# Reshaping a nanobody against a bacterial MPN domain protein

Our target is a bacterial MPN domain-containing protein: MSAILHLPLPVLDALRAVAHAGYPHETCGLLIGQREEPQYCRVHSMHPARNLNRERARDRYELDPADYLAAEQAARDAGLDVVGVWHTHPDHPAVPSETDRAAAWEGWSYLILSVNRDGVAAVKSWRLSGDVFEEEELES

Our starting binder is this nanobody: QVQLVESGGGLVQAEGSLRLSCLVSGDDFSLALVGWYRQAPGKQREFVARITFRGFTKYADSVRGRFTISKDNSKKTLYLQMGSLQPEDTAVYYCRLGLFGAYWGQGTQVTVSS

Backbone model:
Amino acid sequence: MSAILHLPLPVLDALRAVAHAGYPHETCGLLIGQREEPQYCRVHSMHPARNLNRERARDRYELDPADYLAAEQAARDAGLDVVGVWHTHPDHPAVPSETDRAAAWEGWSYLILSVNRDGVAAVKSWRLSGDVFEEEELES
Amino acid sequence: QVQLVESGGGLVQAEGSLRLSCLVSGDDFSLALVGWYRQAPGKQREFVARITFRGFTKYADSVRGRFTISKDNSKKTLYLQMGSLQPEDTAVYYCRLGLFGAYWGQGTQVTVSS
Repeated sequence: MSAILHLPLPVLDALRAVAHAGYPHETCGLLIGQREEPQYCRVHSMHPARNLNRERARDRYELDPADYLAAEQAARDAGLDVVGVWHTHPDHPAVPSETDRAAAWEGWSYLILSVNRDGVAAVKSWRLSGDVFEEEELES
Repeated sequence: QVQLVESGGGLVQAEGSLRLSCLVSGDDFSLALVGWYRQAPGKQREFVARITFRGFTKYADSVRGRFTISKDNSKKTLYLQMGSLQPEDTAVYYCRLGLFGAYWGQGTQVTVSS
């Protein structure tokens, strides 16, 4: 049974804007929401984070732990959780790399936005199932 | 630089208990996402449990209700209390730290005899 990530249009629009504005650099952040069922997660908002990888991300991104903590606190203040991570792939498909897989935590959604000079070309979401990323269905 | 050292593994009979510890050397333990994984012979490494900075936990279904993850930020130590152990819990247990660029310990062997 495929997992579903509910991503409201206002959140998706904000993500597309941040992704395009950050091109050609990789940008990243947290997703704040609530996992309502094992196979269903509702996103309420996103929280941008600094990407510590200043050397042109061949390894993609290094999300600042301080921004993670800020997002966790914001989520708790709202009665929610951090449910995932988003990041961009400048000029590359919205599929996870081996580095993304190695860094993934079980139970989180990994939203990837493929972005180029003209804007966001694709948005896909992934969850780790055992050792393998499986694509989640996006719902808005 | 971050190093993780697991301890507390060993041989235990089925239905027994063990407590694993992971001592973390480094600057940001209190800011980190930390957890436990395990790898049985011939199998892929699998998730066991994690705990967030603020103490929120998640468990693999296979261990829910039997294992308890906890941490002590002042001692920079992550714990895994394992109860009701079964032979299928036999594995090398690894601690993991980091949101990205995960750091891994060398592992500690847990063997559950029937």

Residues are numbered sequentially along each chain, without an antibody numbering scheme. The target's site includes a helix carrying Tyr68, Leu69, Glu72, Gln73 and Arg76, a loop from Tyr61 to Leu63, and a stretch from Ala103 to Trp108. The nanobody meets it with all three CDR loops and part of its framework.

Every structure here is computed, and each verdict on binding is calculated from those models, not measured.

## Round 1: phenylalanine 100 to serine

We begin in CDR3, where Phe100 lies against the target's Tyr61, Glu62 and Leu63. Swapping it for serine is predicted to boost binding, and this becomes the working design. Ser100 still touches Tyr61 and hydrogen-bonds to the backbone of Tyr61 and Leu63. The loop's exposed backbone probably suits a small polar partner better than a ring.

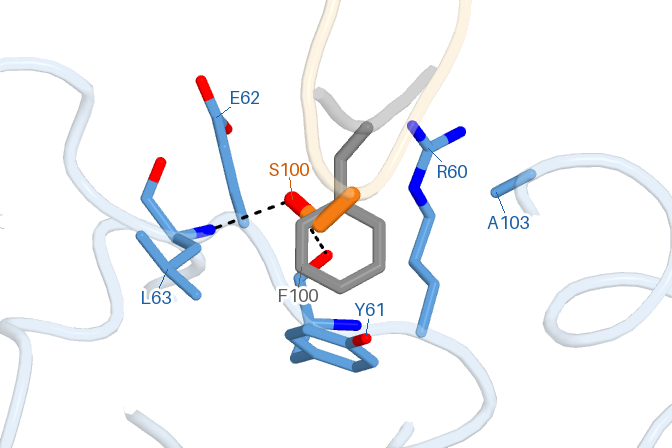
Phenylalanine 100 (old, gray) to serine (new, orange), with target Tyr61, Glu62 and Leu63 in blue. Only one of the repeated predictions is pictured each time, with dashes for its possible hydrogen bonds; the text counts only contacts that most of the models share.

## Round 2: leucine 33 to tyrosine, arginine 54 to glutamate

Leu33 in CDR1 rests on the target's Trp105 and Trp108. Arg54 in CDR2 touches target Glu72 and Arg76 and hydrogen-bonds to Gln73. The predicted effect is negative. Tyr33 reaches Tyr68 and hydrogen-bonds to Trp108, while Glu54 forms a salt bridge with Arg76 but sits near the like-charged Glu72. Repulsion may contribute, as may the loss of the binder's Arg50 bond to Glu106.

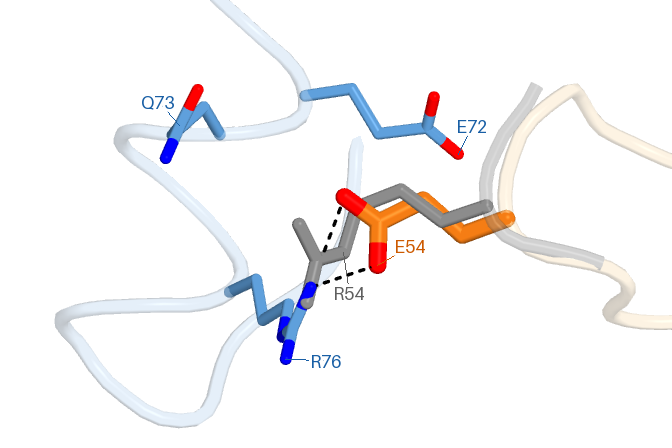
Arginine 54 to glutamate, beside target Glu72, Gln73 and Arg76.

## Round 3: arginine 50 to lysine, phenylalanine 56 to glutamine

Both sit in CDR2. Arg50 contacts the target's Trp105 and bonds to the Glu106 backbone, and Phe56 leans on target Arg76. This pair is predicted to diminish binding sharply. Lys50 keeps arginine's contacts, but Gln56 finds no lasting partner, and contacts with target Glu72, Ala104 and Asp131 disappear elsewhere. The interface seems to loosen broadly.

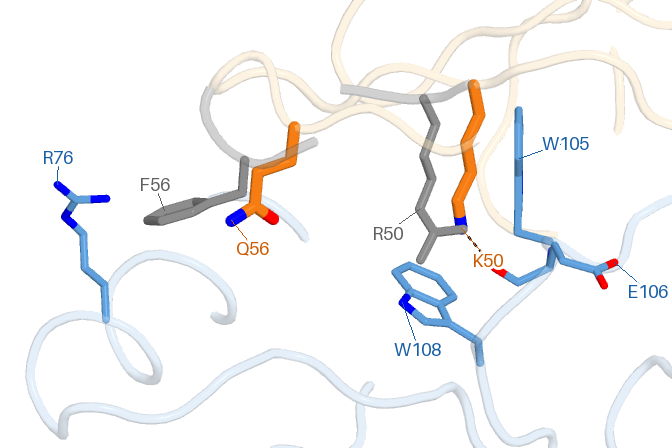
Arginine 50 to lysine and phenylalanine 56 to glutamine, with target Arg76, Trp105 and Glu106.

## Round 4: leucine 33 to phenylalanine, phenylalanine 53 to lysine

Leu33 sits against the target's two tryptophans, and Phe53 in CDR2 covers target Leu69. Here the predicted effect is strongly negative, and the model cannot place the nanobody reliably. Crowding at 33 or a charge beside Leu69 could be responsible, but we have no contacts to check.

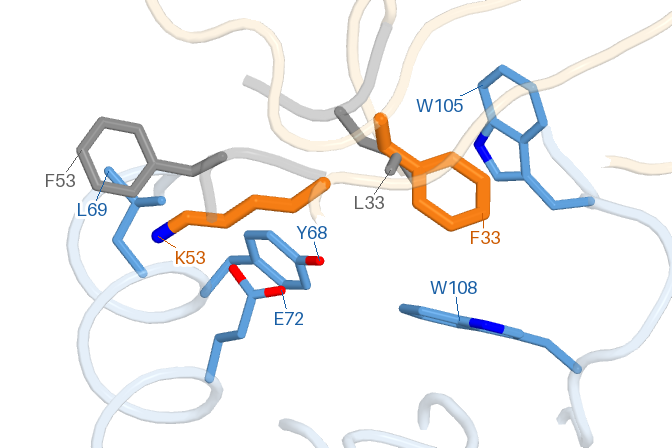
Leucine 33 to phenylalanine and phenylalanine 53 to lysine, with target Leu69, Trp105 and Trp108.

## Round 5: leucine 31 to lysine, phenylalanine 56 to arginine

Leu31 in CDR1 has no consistent contact in the working design, while Phe56 touches the target's Arg76. Predicted binding falls steeply. Lys31 also stays unengaged. Arg56 gains a salt bridge with target Asp81 but brings its positive charge close to Arg76, which may outweigh the gain.

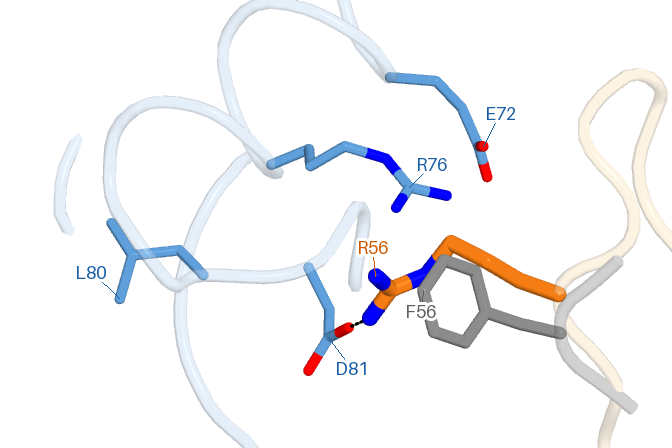
Phenylalanine 56 to arginine, near target Arg76 and Asp81.

## Round 6: leucine 31 to isoleucine

Now the unengaged Leu31 changes alone. The swap is predicted to diminish binding. Ile31 does reach the target's Pro65 and Leu69, so the contacts leave this decline unexplained.

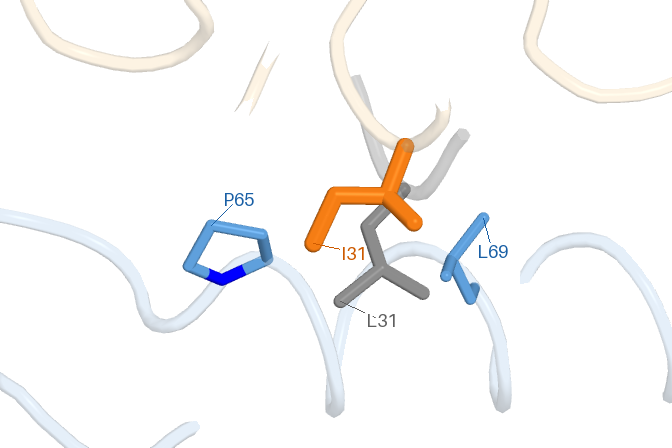
Leucine 31 to isoleucine, with target Pro65 and Leu69.

## Round 7: leucine 33 to isoleucine, phenylalanine 53 to alanine

These swaps replace Leu33, on the target's Trp105 and Trp108, and Phe53, on its Leu69. The predicted effect is heavily negative. Ile33 adds contact and a backbone hydrogen bond with Tyr68, but Ala53 only grazes Arg76. The nanobody shifts, giving up contacts with target Glu106 and Asp131 and a bond to Glu72, which plausibly explains the loss.

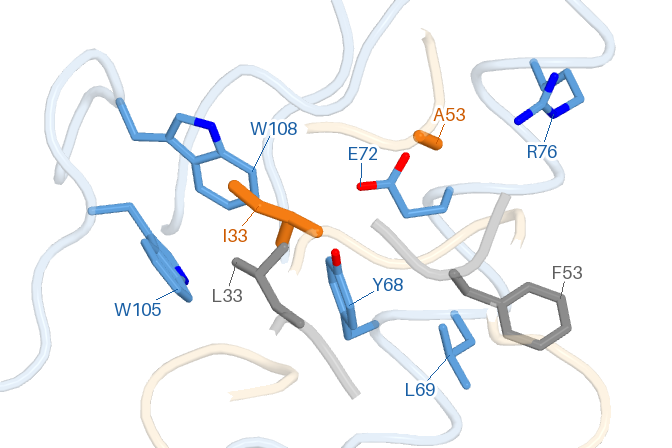
Leucine 33 to isoleucine and phenylalanine 53 to alanine, with target Tyr68, Leu69, Arg76 and Trp105.

## Round 8: arginine 96 to methionine

Arg96 in CDR3 lies against the target's Ala103 and Trp105 and hydrogen-bonds to the backbone of Ala103 and Ala104. With methionine, the predicted effect is negative. Met96 preserves the packing but cannot donate those bonds. The binder's Tyr37 picks up a bond to Ala104, apparently too little to compensate.

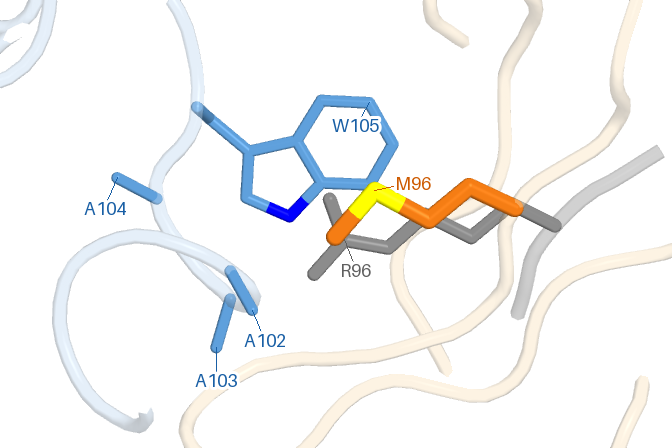
Arginine 96 to methionine, with target Ala103, Ala104 and Trp105.

## Round 9: arginine 50 to serine

We return to Arg50, which touches the target's Trp105 and bonds to its Glu106 backbone. Shortening it is predicted to diminish binding. Ser50 still meets Trp105 but loses the bond, suggesting that reach matters here.

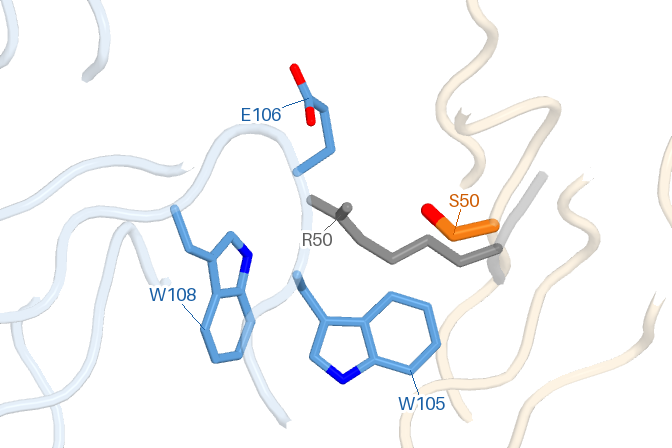
Arginine 50 to serine, with target Trp105 and Glu106.

## Round 10: leucine 33 to isoleucine

This time Leu33, against the target's Trp105 and Trp108, is swapped by itself. The predicted effect is negative. Ile33 keeps both tryptophans and adds Tyr68, so the contacts offer no clear reason. Its branch near the backbone may fit less comfortably.

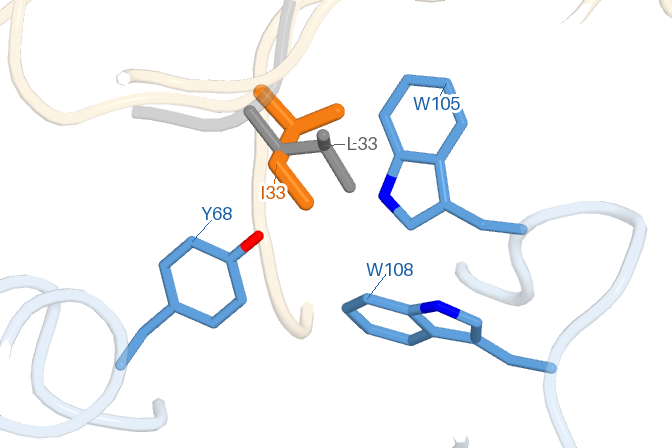
Leucine 33 to isoleucine, with target Tyr68, Trp105 and Trp108.

## Round 11: arginine 54 to lysine, glycine 98 to leucine

Arg54 spans the target's Glu72, Gln73 and Arg76, and Gly98 in CDR3 bonds through its backbone to target Trp105. Together the swaps are predicted to diminish binding greatly, and no trustworthy arrangement emerges. A side chain at 98 might block that close approach, though we cannot separate the two changes.

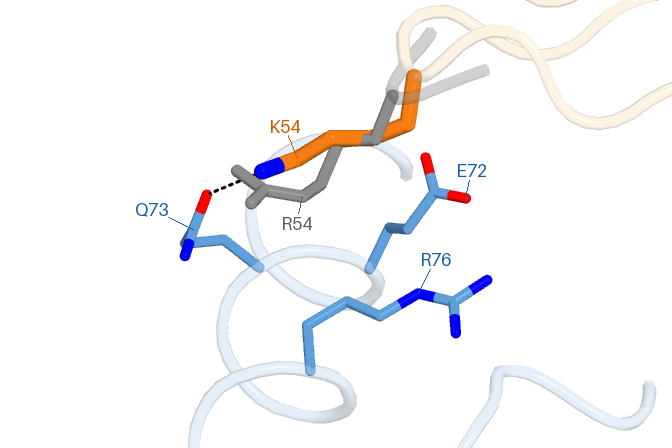
Arginine 54 to lysine, with target Glu72, Gln73 and Arg76.

## Round 12: leucine 33 to isoleucine, phenylalanine 56 to tryptophan

Leu33 contacts the target's tryptophans, and Phe56 its Arg76. The predicted effect of the pair is negative. Ile33 again adds Tyr68, and Trp56 covers Glu72 as well as Arg76. Isoleucine alone was already unfavorable, and the larger ring does not rescue it.

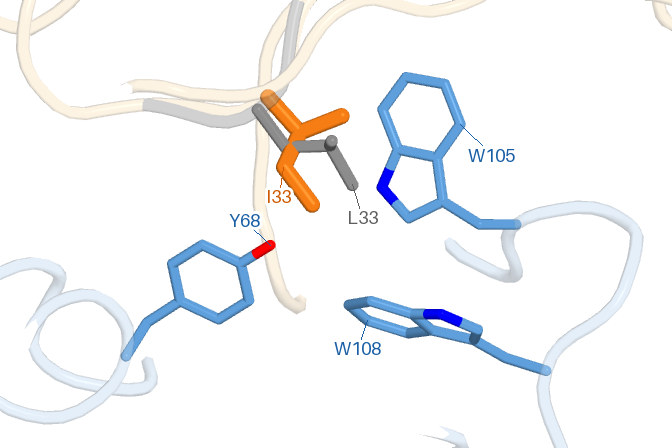
Leucine 33 to isoleucine, beside target Tyr68, Trp105 and Trp108.

## Round 13: arginine 54 to leucine, phenylalanine 56 to valine

Both old residues touch the target's Arg76, and Arg54 also meets Glu72 and bonds to Gln73. The pair is predicted to boost binding and enters the working design. Leu54 lies along all three, with its backbone hydrogen-bonding to Glu72 and Arg76, while Val56 just brushes Glu72. A neutral side chain may suit this patch of mixed charge, but the credit belongs to the swaps jointly.

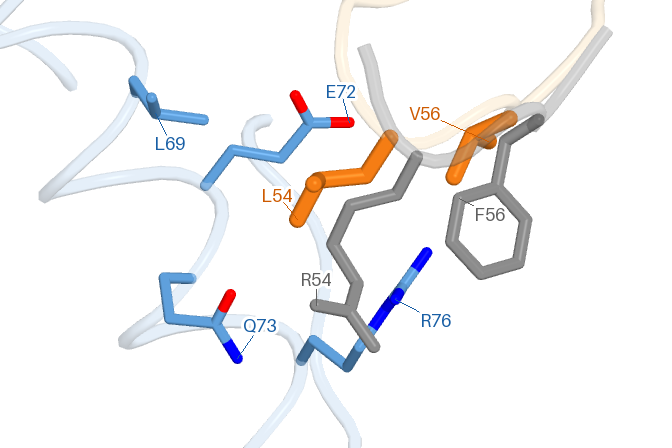
Arginine 54 to leucine and phenylalanine 56 to valine, with target Glu72, Gln73 and Arg76.

## Round 14: arginine 50 to tryptophan, leucine 99 to arginine

Arg50 now touches the target's Trp105 and Trp108 and bonds to Glu106. Leu99 in CDR3 nestles among target Leu63, Tyr68 and Trp108. The predicted effect is severely negative. Trp50 retains Trp105 and the bond, but Arg99 leaves the hydrophobic cluster and scarcely reaches Ala103. The binder's Ser100 also loses its Leu63 bond. Vacating that cluster is a likely cost.

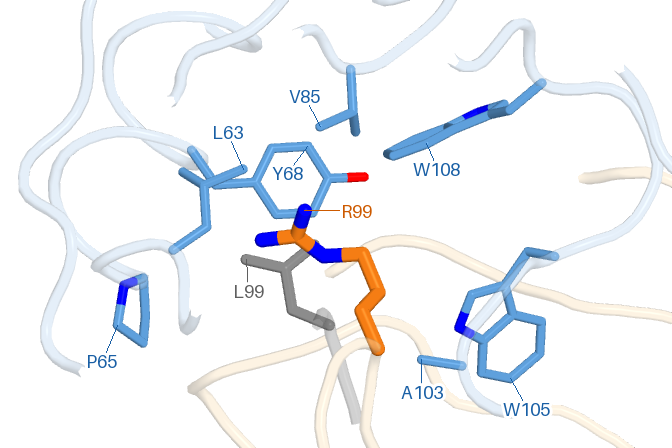
Leucine 99 to arginine, with target Leu63, Tyr68, Ala103 and Trp108.

## Round 15: leucine 99 to tryptophan

Leu99, between the target's Leu63, Tyr68 and Trp108, now changes alone. Tryptophan is predicted to diminish binding. It touches Pro65 and Tyr68 but gives up Leu63 and Trp108, so it is probably too bulky to sit where leucine does.

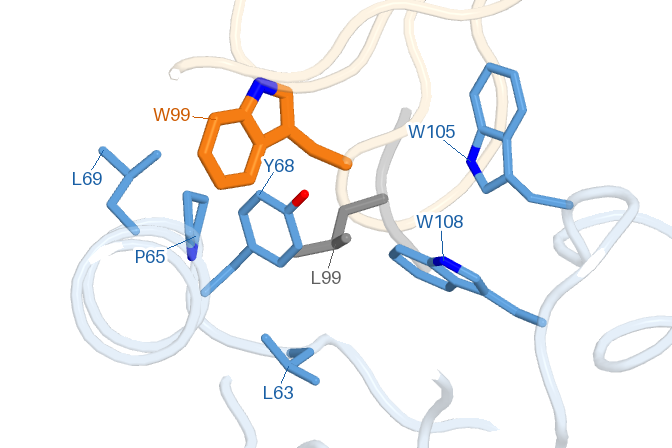
Leucine 99 to tryptophan, with target Leu63, Pro65, Tyr68 and Trp108.

## Round 16: leucine 33 to proline, phenylalanine 53 to alanine

Once more, Leu33 rests on the target's Trp105 and Trp108, and Phe53 on its Leu69. The predicted effect is strongly positive, and both swaps are kept. Pro33 contacts Tyr68 and Trp105. Ala53 touches Tyr68, its backbone hydrogen-bonding to Tyr68 and Glu72, and the binder's Leu31 gains Pro65. Compact residues may let both loops settle closer to the helix. Alanine 53 fared poorly in round 7, with different residues at 33, 54 and 56, so its value seems to depend on its neighbors.

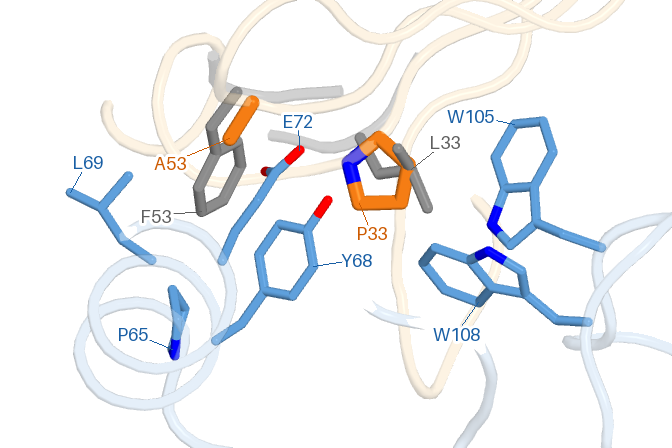
Leucine 33 to proline and phenylalanine 53 to alanine, with target Pro65, Tyr68, Glu72 and Trp105.

## The resulting design

The best design carries Pro33, Ala53, Leu54, Val56 and Ser100. It is predicted to bind far better than the start, with a confidently modelled interface.

Its sequence is: QVQLVESGGGLVQAEGSLRLSCLVSGDDFSLAPVGWYRQAPGKQREFVARITALGVTKYADSVRGRFTISKDNSKKTLYLQMGSLQPEDTAVYYCRLGLSGAYWGQGTQVTVSS

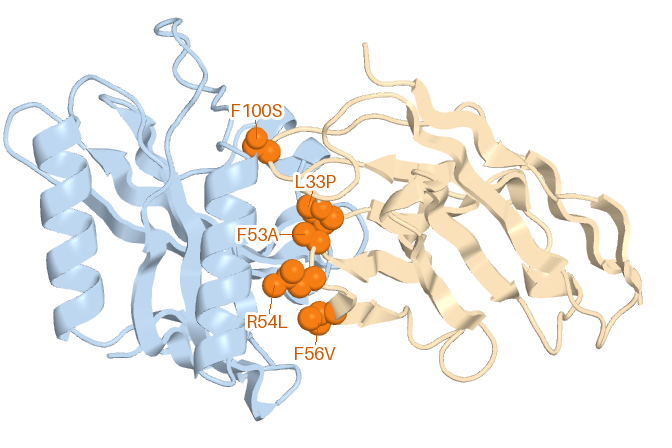
The final complex, with the target pale blue, the binder pale orange and the changed side chains as orange spheres.

## What this target wants

The predictions favor a binder that surrounds the target's Trp105, here with Pro33, Tyr37, Phe47, Arg50, Arg96 and the backbone of Gly98. They favor keeping arginine at 50 and 96, the latter donating hydrogen bonds to the target's backbone. Position 99 does best with leucine, fitted among target Leu63, Tyr68 and Trp108, and position 100 with a small polar group for the neighboring loop.

Along the target's helix, they favor compact Pro33 and Ala53 in combination with neutral Leu54 and Val56, with binder backbone and Thr52 supplying hydrogen bonds to Glu72. They disfavor isoleucine at 31 or 33, bulk or charge at 99, and designs that set a like charge beside the target's Glu72 or Arg76.